# Mutational analysis of a nanobody designed against BioG

The target is the biotin synthesis protein BioG from Porphyromonas.

Target sequence: MNTLLHQYSSDIKAERLLIYFTGWGTTPEVVGHLSVPEGWDYLTCWDYTTLKDGDLPDLSQYRKVIVVAWSMGVWAADKLAHLFPEDTYGVAINGTPLPMHNDYGIPDLIFQGTLDGLNDENRARFDRRMCGGKSLLALYQSFSARSTDDLRDELLSVYEQVKGLDASTPSLAWRKAYVGTKDLIVPPDNQTNYWSRFGTEVRILDDIGHYPFTLFATWDEVL

Starting nanobody sequence: QVQLQESGGGLVQAGGSLRLSCAASGRTERIVIMAWFRQTPGKEREFVAAIFWEDDYTLYADSVKGRLTISRGNAKNTVSLQMNVLKPDDTAVYYCAAQIFSDYRYREYWGQGTQVTVSS

Modelled complex:
Amino acid sequence: MNTLLHQYSSDIKAERLLIYFTGWGTTPEVVGHLSVPEGWDYLTCWDYTTLKDGDLPDLSQYRKVIVVAWSMGVWAADKLAHLFPEDTYGVAINGTPLPMHNDYGIPDLIFQGTLDGLNDENRARFDRRMCGGKSLLALYQSFSARSTDDLRDELLSVYEQVKGLDASTPSLAWRKAYVGTKDLIVPPDNQTNYWSRFGTEVRILDDIGHYPFTLFATWDEVL
Amino acid sequence: QVQLQESGGGLVQAGGSLRLSCAASGRTERIVIMAWFRQTPGKEREFVAAIFWEDDYTLYADSVKGRLTISRGNAKNTVSLQMNVLKPDDTAVYYCAAQIFSDYRYREYWGQGTQVTVSS
Repeated sequence: MNTLLHQYSSDIKAERLLIYFTGWGTTPEVVGHLSVPEGWDYLTCWDYTTLKDGDLPDLSQYRKVIVVAWSMGVWAADKLAHLFPEDTYGVAINGTPLPMHNDYGIPDLIFQGTLDGLNDENRARFDRRMCGGKSLLALYQSFSARSTDDLRDELLSVYEQVKGLDASTPSLAWRKAYVGTKDLIVPPDNQTNYWSRFGTEVRILDDIGHYPFTLFATWDEVL
Repeated sequence: QVQLQESGGGLVQAGGSLRLSCAASGRTERIVIMAWFRQTPGKEREFVAAIFWEDDYTLYADSVKGRLTISRGNAKNTVSLQMNVLKPDDTAVYYCAAQIFSDYRYREYWGQGTQVTVSS
């Protein structure tokens, strides 16, 4: 897993950290317009091809950590929950801890078909479905792209870890989950069914697709 | 209560063509995706092709690109796999699969398979 720490100050150690876990096949550029709360350090995480405890920096300086995760990043954050301070909570956006699940994630055949059929053309179709419209797709396409091979390696690694898993109580304390009603990637009903079963507050984003971040200018509006 | 039935398998010489068909019957409220997989003895099942039902968008494994074509069949709830320029390596049991949205759930169904044999 790749990480990048943005320190609030070079001189004073922050005691508060926001951790962002991005979605499959993306980089933190996709949320680069969101301002971080004043006084907070900001850790961004992407590429879950390998997901090891040592991929996170030492968190011992922080007295407060909040996790925000988008799409597949929800699974990645939940898998690493044992590394966070005990009172850490999460905010999920258009995802569940089960990236591939007929009831609670991307349905199995759709996930398998996306993985096994992954190429430049099918990747472009995925991006169109994620964005839902020309203006949002044009914005998304302005970001730096990862290679299709990187995307395939990431998706294959996740597939091998999650195939055949049943739903269980999440490891992280998820405080709220945002669900876009137009999410064409992770079915909205699968998301609401998961979060309702485990007692997480669901926040409906009416008429919003899988990539919802143009709704916000600050992380404070999400948290 | 959904059944998938493959047909059109058989023996063909290398360089030949074959057309597979799969029909979904029973309580098919909404087909989301139909797919073909194949399996040779002693190997894991391999993805071949898929078609999304809403917009006819297609996915292909790299091993079959340009030779195999998935499409909707003429009959209701039917998918076809046109197989051209067949190679001995295409010899396998071909399975039809479907993801169907029914009773507010995504359900997965598989056919029994049809044998395709390509002789040199």

All structures and binding changes described here are computational predictions, not experimental observations.

## 1. D55N and Q99H

The nanobody variant carrying D55N and Q99H ranks far worse than the starting design, which remains the baseline. In that design, D55 in CDR2 forms a salt bridge with target R125. Q99 in CDR3 lies against target P107 and L109 and hydrogen-bonds to target N102 and the L109 backbone. The variant cannot be placed reliably on BioG, and either mutation could be responsible.

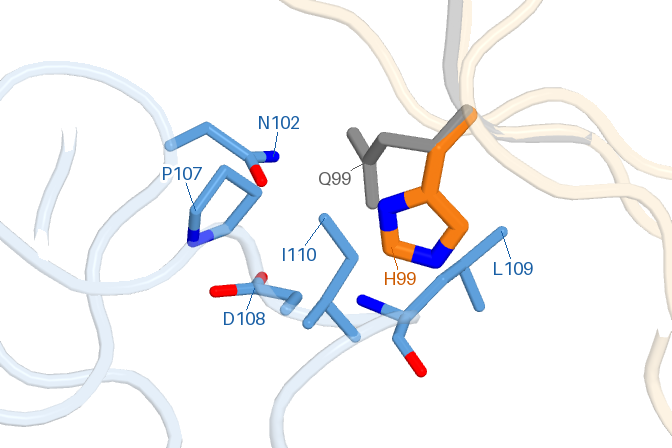
Q99H overlaid on the baseline pose near target N102, P107 and L109, with the old side chain gray, the new one orange and target residues blue. Throughout, dashed lines are the polar contacts of just the one model drawn; the discussion ignores those that don't recur across predictions.

## 2. D55N and Y104G

Pairing D55N with Y104G greatly reduces predicted binding. D55N removes the charge that pairs with target R125. Y104 in CDR3 has no persistent contact, although glycine could loosen its loop. No dependable complex is obtained. D55N is common to both variants so far, which makes it a suspect without isolating its effect.

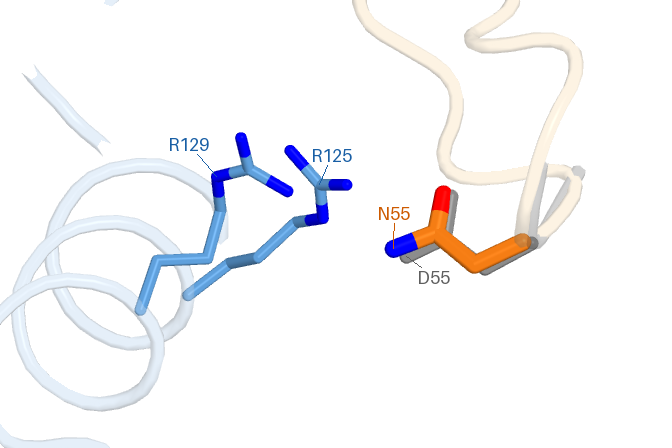
D55N overlaid on the baseline pose, beside target R125 and R129.

## 3. A98M and E108V

The CDR3 mutations A98M and E108V are computed to be strongly unfavorable together. In the baseline, A98 only grazes target L109, while E108 rests against it, close to the like-charged target D108. The variant's binding mode is uncertain. Methionine may be too bulky, or branched valine may fit poorly.

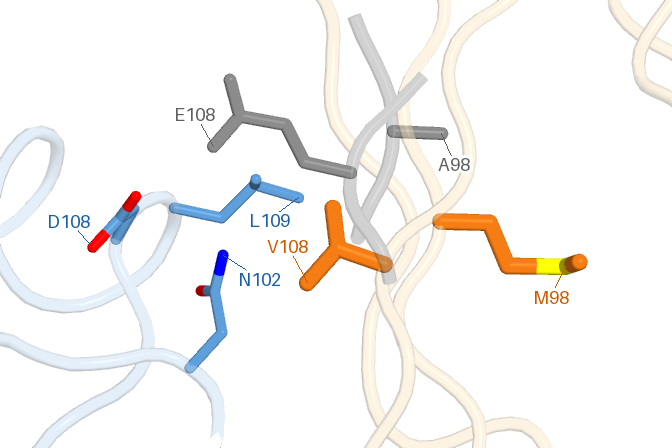
E108V and A98M with target N102, D108 and L109.

## 4. E108A

E108A alone outperforms the baseline in silico and is carried forward. Alanine keeps the contact with target L109 while removing a carboxylate from the vicinity of target D108. The likely benefit is relief of charge repulsion with the hydrophobic contact preserved.

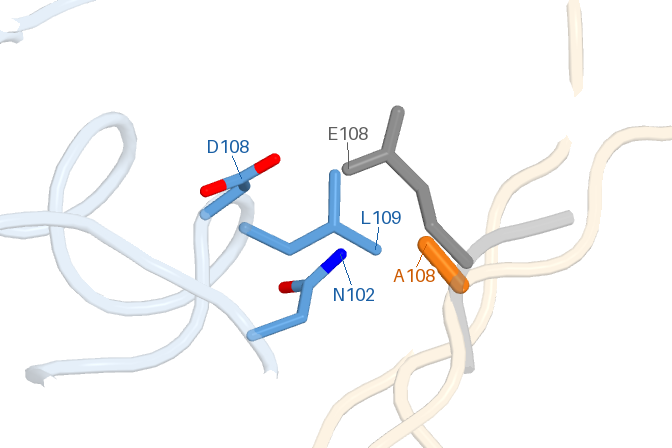
E108A with target N102, D108 and L109.

## 5. F101K

F101K ranks far worse than the E108A baseline. F101 in CDR3 only brushes target D189, whereas lysine forms a salt bridge with it. Elsewhere, binder D55 switches from target R125 to R129, and binder Y57 loses its hydrogen bond and packing with target N122. The new charge pair apparently fails to compensate for the rearranged CDR2 contacts or the missing ring.

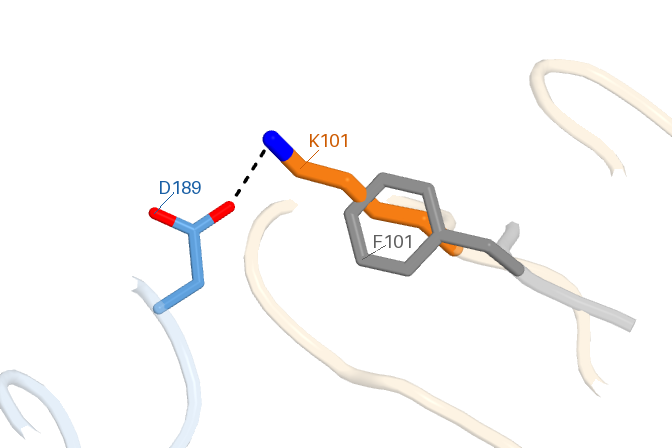
F101K beside target D189.

## 6. E54Q and F101E

With E54Q and F101E, predicted binding is reduced. Position 54 in CDR2 makes no lasting contact before or after, while E101 brings a negative charge close to target D189. Repulsion is a plausible cause. Since lysine also underperforms here, position 101 may simply be better served by an uncharged aromatic residue.

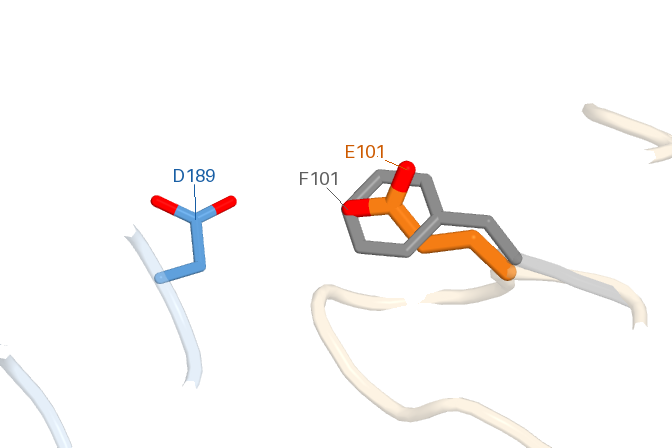
F101E beside target D189.

## 7. Y57W and L59N

The CDR2 pair Y57W and L59N underperforms by a wide margin in silico. Tryptophan still lies against target N122 and R125 but lacks the tyrosine's hydrogen bond to N122. N59 makes its own hydrogen bond to that residue, replacing the leucine's packing against target G113 and N122. The new bond seems a poor substitute, though the two mutations cannot be separated.

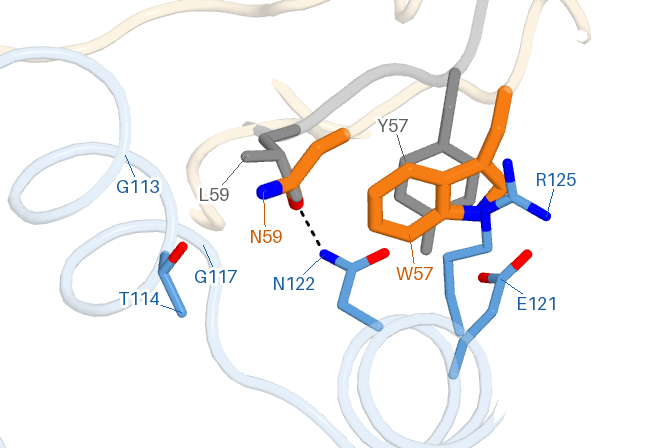
Y57W and L59N with target G113, N122 and R125.

## 8. Y106R and A108S

Y106R with A108S is computed to be highly unfavorable. In the baseline, Y106 in CDR3 sits against target P107, P187 and N190, and A108 contacts target L109. The variant yields no trustworthy bound structure. Aromatic rings pack well against prolines, so a flexible, charged arginine may be ill suited to this surface.

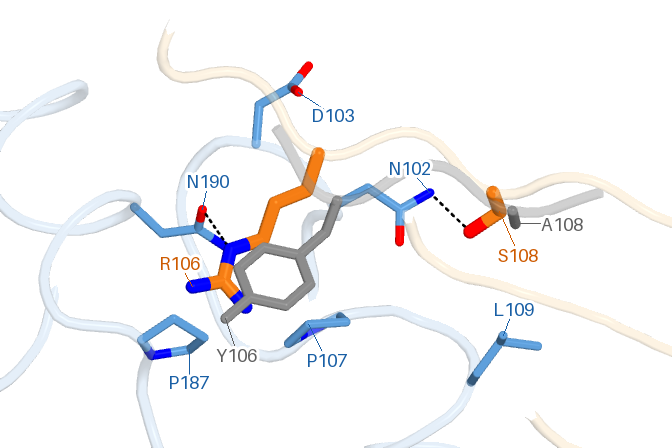
Y106R and A108S with target P107, L109, P187 and N190.

## 9. F52Y

F52Y ranks worse than the baseline. The CDR2 ring keeps its contact with target I110 and now also reaches target R129. Binder D55 again trades target R125 for R129, and binder Y57 loses its packing against target N122 while gaining a hydrogen bond to that residue's backbone. The added hydroxyl appears to shift CDR2 into a less favorable arrangement.

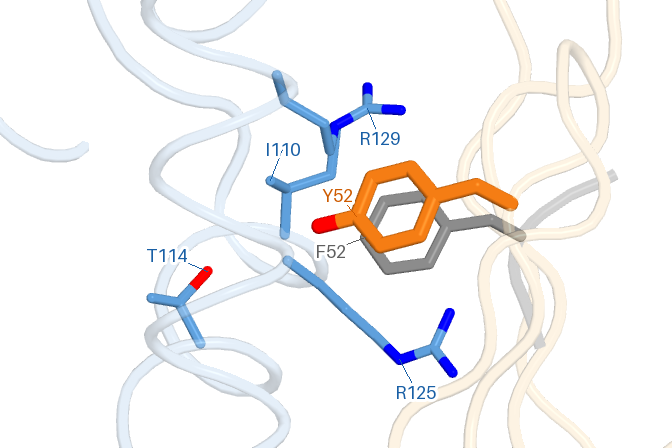
F52Y with target I110, T114, R125 and R129.

## 10. Y104R and A108S

Y104R and A108S together improve predicted binding, and both enter the baseline. Y104 makes only marginal contact with target N193, whereas R104 forms a salt bridge with target D189. S108 retains the contact with target L109 and adds hydrogen bonds to target N102 and D108. Binder Q99 also bonds to target D108, giving up its bond to the L109 backbone.

Either mutation could supply the gain. Because variant 8 also contains A108S, this result points to Y106R as the likelier cause of that loss.

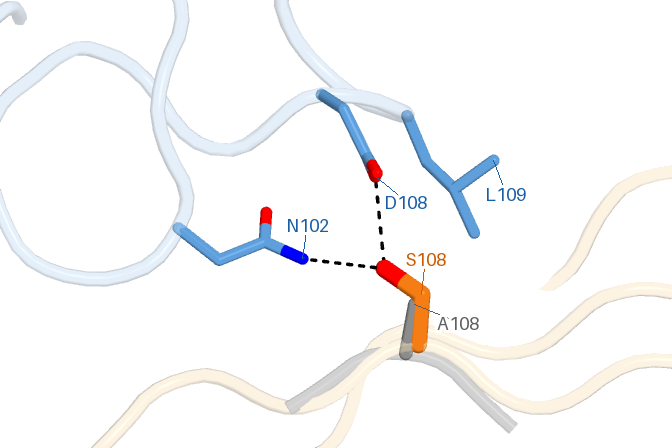
A108S with target N102, D108 and L109.

## 11. A97V

A97V sharply reduces predicted binding relative to the new baseline. A97 in CDR3 sits directly against target L109, and with valine the nanobody has no well-defined placement. So large an effect from two added methyl groups suggests that there is little spare room here.

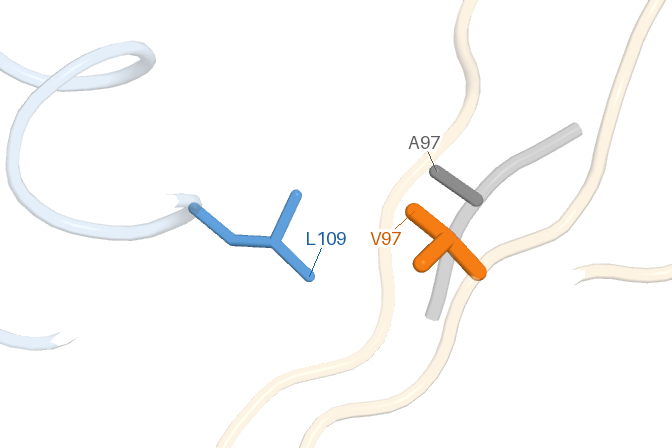
A97V beside target L109.

## 12. D55Y and L59Y

The variant with D55Y and L59Y ranks far worse. Y55 forfeits the salt bridge with target R125 and only skims target R129 and L184. Y59 keeps contact with target N122 but moves from target G113 to G117, and binder Y57 loses its hydrogen bond and packing with N122. Both the lost charge and crowding by the new rings may contribute.

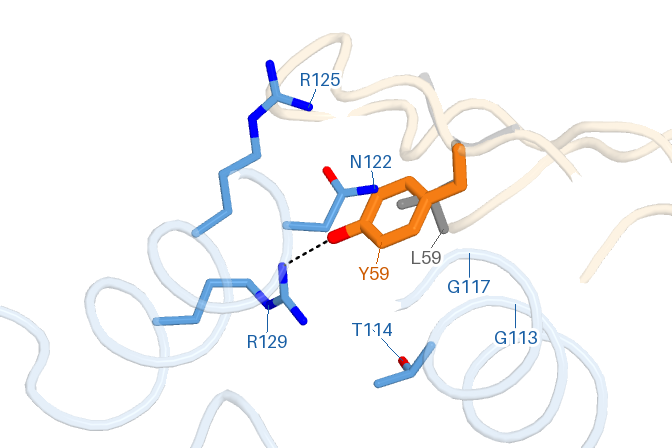
L59Y with target G113, G117 and N122.

## 13. I33R

I33R is computed to be strongly unfavorable. I33 in CDR1 makes only light contact with target L109 and I110 in the baseline, and the variant gives no reliable complex. A long, charged side chain is probably hard to accommodate beside these hydrophobic residues, even where the original contact is minor.

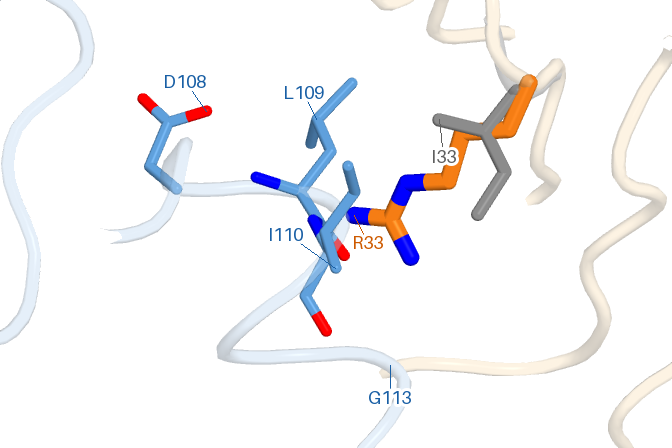
I33R overlaid on the baseline pose, near target D108, L109, I110 and G113.

## 14. E54D and Q99R

E54D combined with Q99R underperforms heavily in silico. In the current baseline, E54 forms a salt bridge with target R129, while Q99 hydrogen-bonds to target N102 and D108 and lies against P107 and L109. The variant's contacts cannot be assigned with confidence. Aspartate may be too short for the bridge, or arginine too large for the glutamine's site.

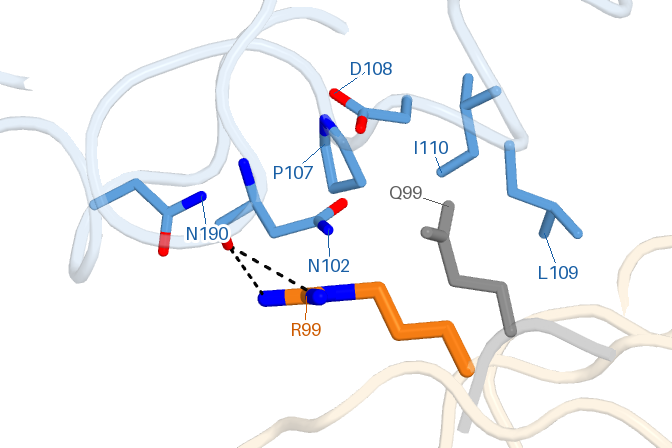
Q99R with target N102, P107, D108 and L109.

## 15. R105N and S108M

With R105N and S108M, predicted binding is much reduced. The mutations remove the charge that pairs CDR3 with target D103 and the hydroxyl that bonds to target N102 and D108. No clear binding mode emerges, so either loss, or the bulk of methionine, could explain the result.

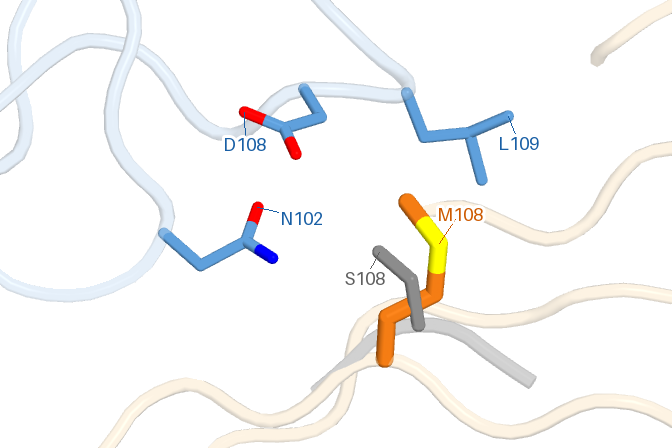
S108M with target N102, D108 and L109.

## 16. Y57L and S108A

Y57L with S108A ranks worse than the baseline. Leucine contacts target R125 and R129 but no longer engages target N122, and binder D55 again shifts from R125 to R129. A108 keeps the contact with target L109 without the serine's hydrogen bonds. The loss of polar contacts at either site may account for the decline.

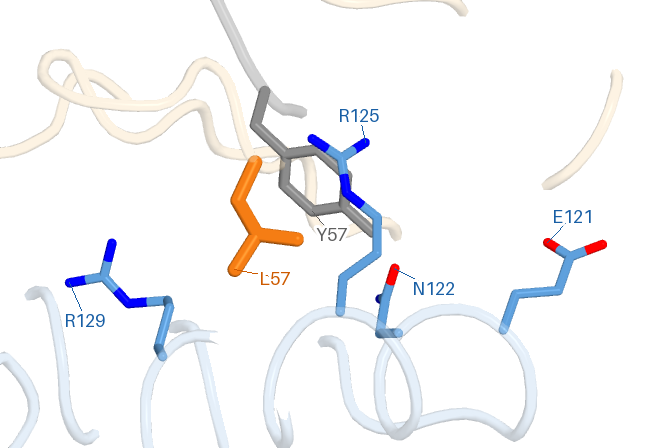
Y57L with target E121, N122, R125 and R129.

## 17. E29F and D56G

E29F and D56G are computed to be favorable together, and both are retained. Neither position 29 in CDR1 nor position 56 in CDR2 contacts the target consistently, before or after mutation. Binder Q99 exchanges its earlier hydrogen bond to target D108 for bonds to the backbone of target D108 and L109. The contacts do not clearly explain the gain, which may be indirect.

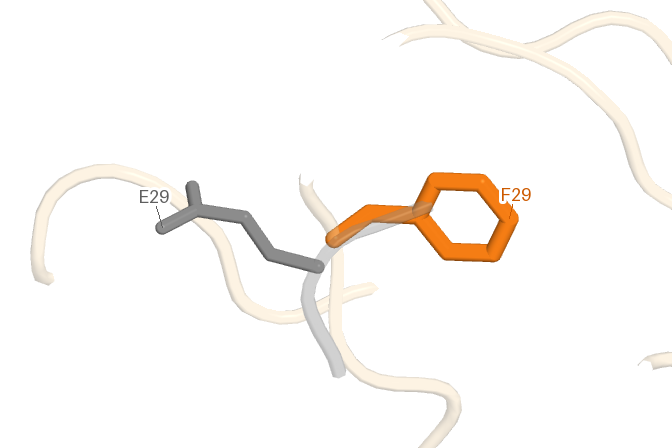
E29F, with no target residue close enough to be drawn.

## The final design and what BioG favors

Variant 17 is the best design and ranks far better in silico than the starting nanobody. Its net mutations are E29F, D56G, Y104R and E108S.

Final sequence: QVQLQESGGGLVQAGGSLRLSCAASGRTFRIVIMAWFRQTPGKEREFVAAIFWEDGYTLYADSVKGRLTISRGNAKNTVSLQMNVLKPDDTAVYYCAAQIFSDRRYRSYWGQGTQVTVSS

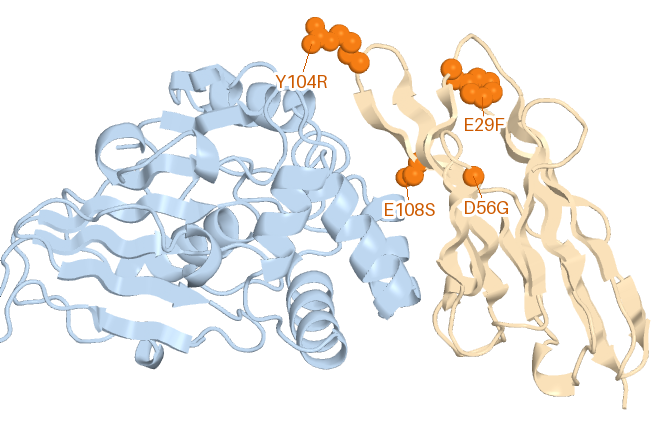
The final complex, with the target pale blue, the nanobody pale orange and side chains that differ from the start as orange spheres.

The final interface is predicted with confidence and centers on target L109, which is surrounded by binder A97, Q99 and S108 and the framework residues F37 and W110. Here the predictions favor alanine at 97, a hydrogen-bonding glutamine at 99 and a small, uncharged residue at 108, where serine can also bond to target N102 and D108. Nearby, they favor an aromatic ring at binder position 106 against target P107 and P187. The best design meets the neighboring acidic residues with arginines: binder R104 pairs with target D189, and binder R105 and R107 with target D103.

In CDR2, the preferred arrangement keeps phenylalanine at 52, an acidic residue at 55 paired with target R125, tyrosine at 57 bonded to target N122, and leucine at 59 against target G113 and N122.

The predictions disfavor added bulk at binder position 97, arginine at 33, a charge at 101, an acidic residue at 108, and changes that draw D55 away from target R125 or Y57 away from target N122. Preferences inferred only from paired mutations, including those at 55, 57, 59, 99 and 104 to 106, are less certain than those from single mutations.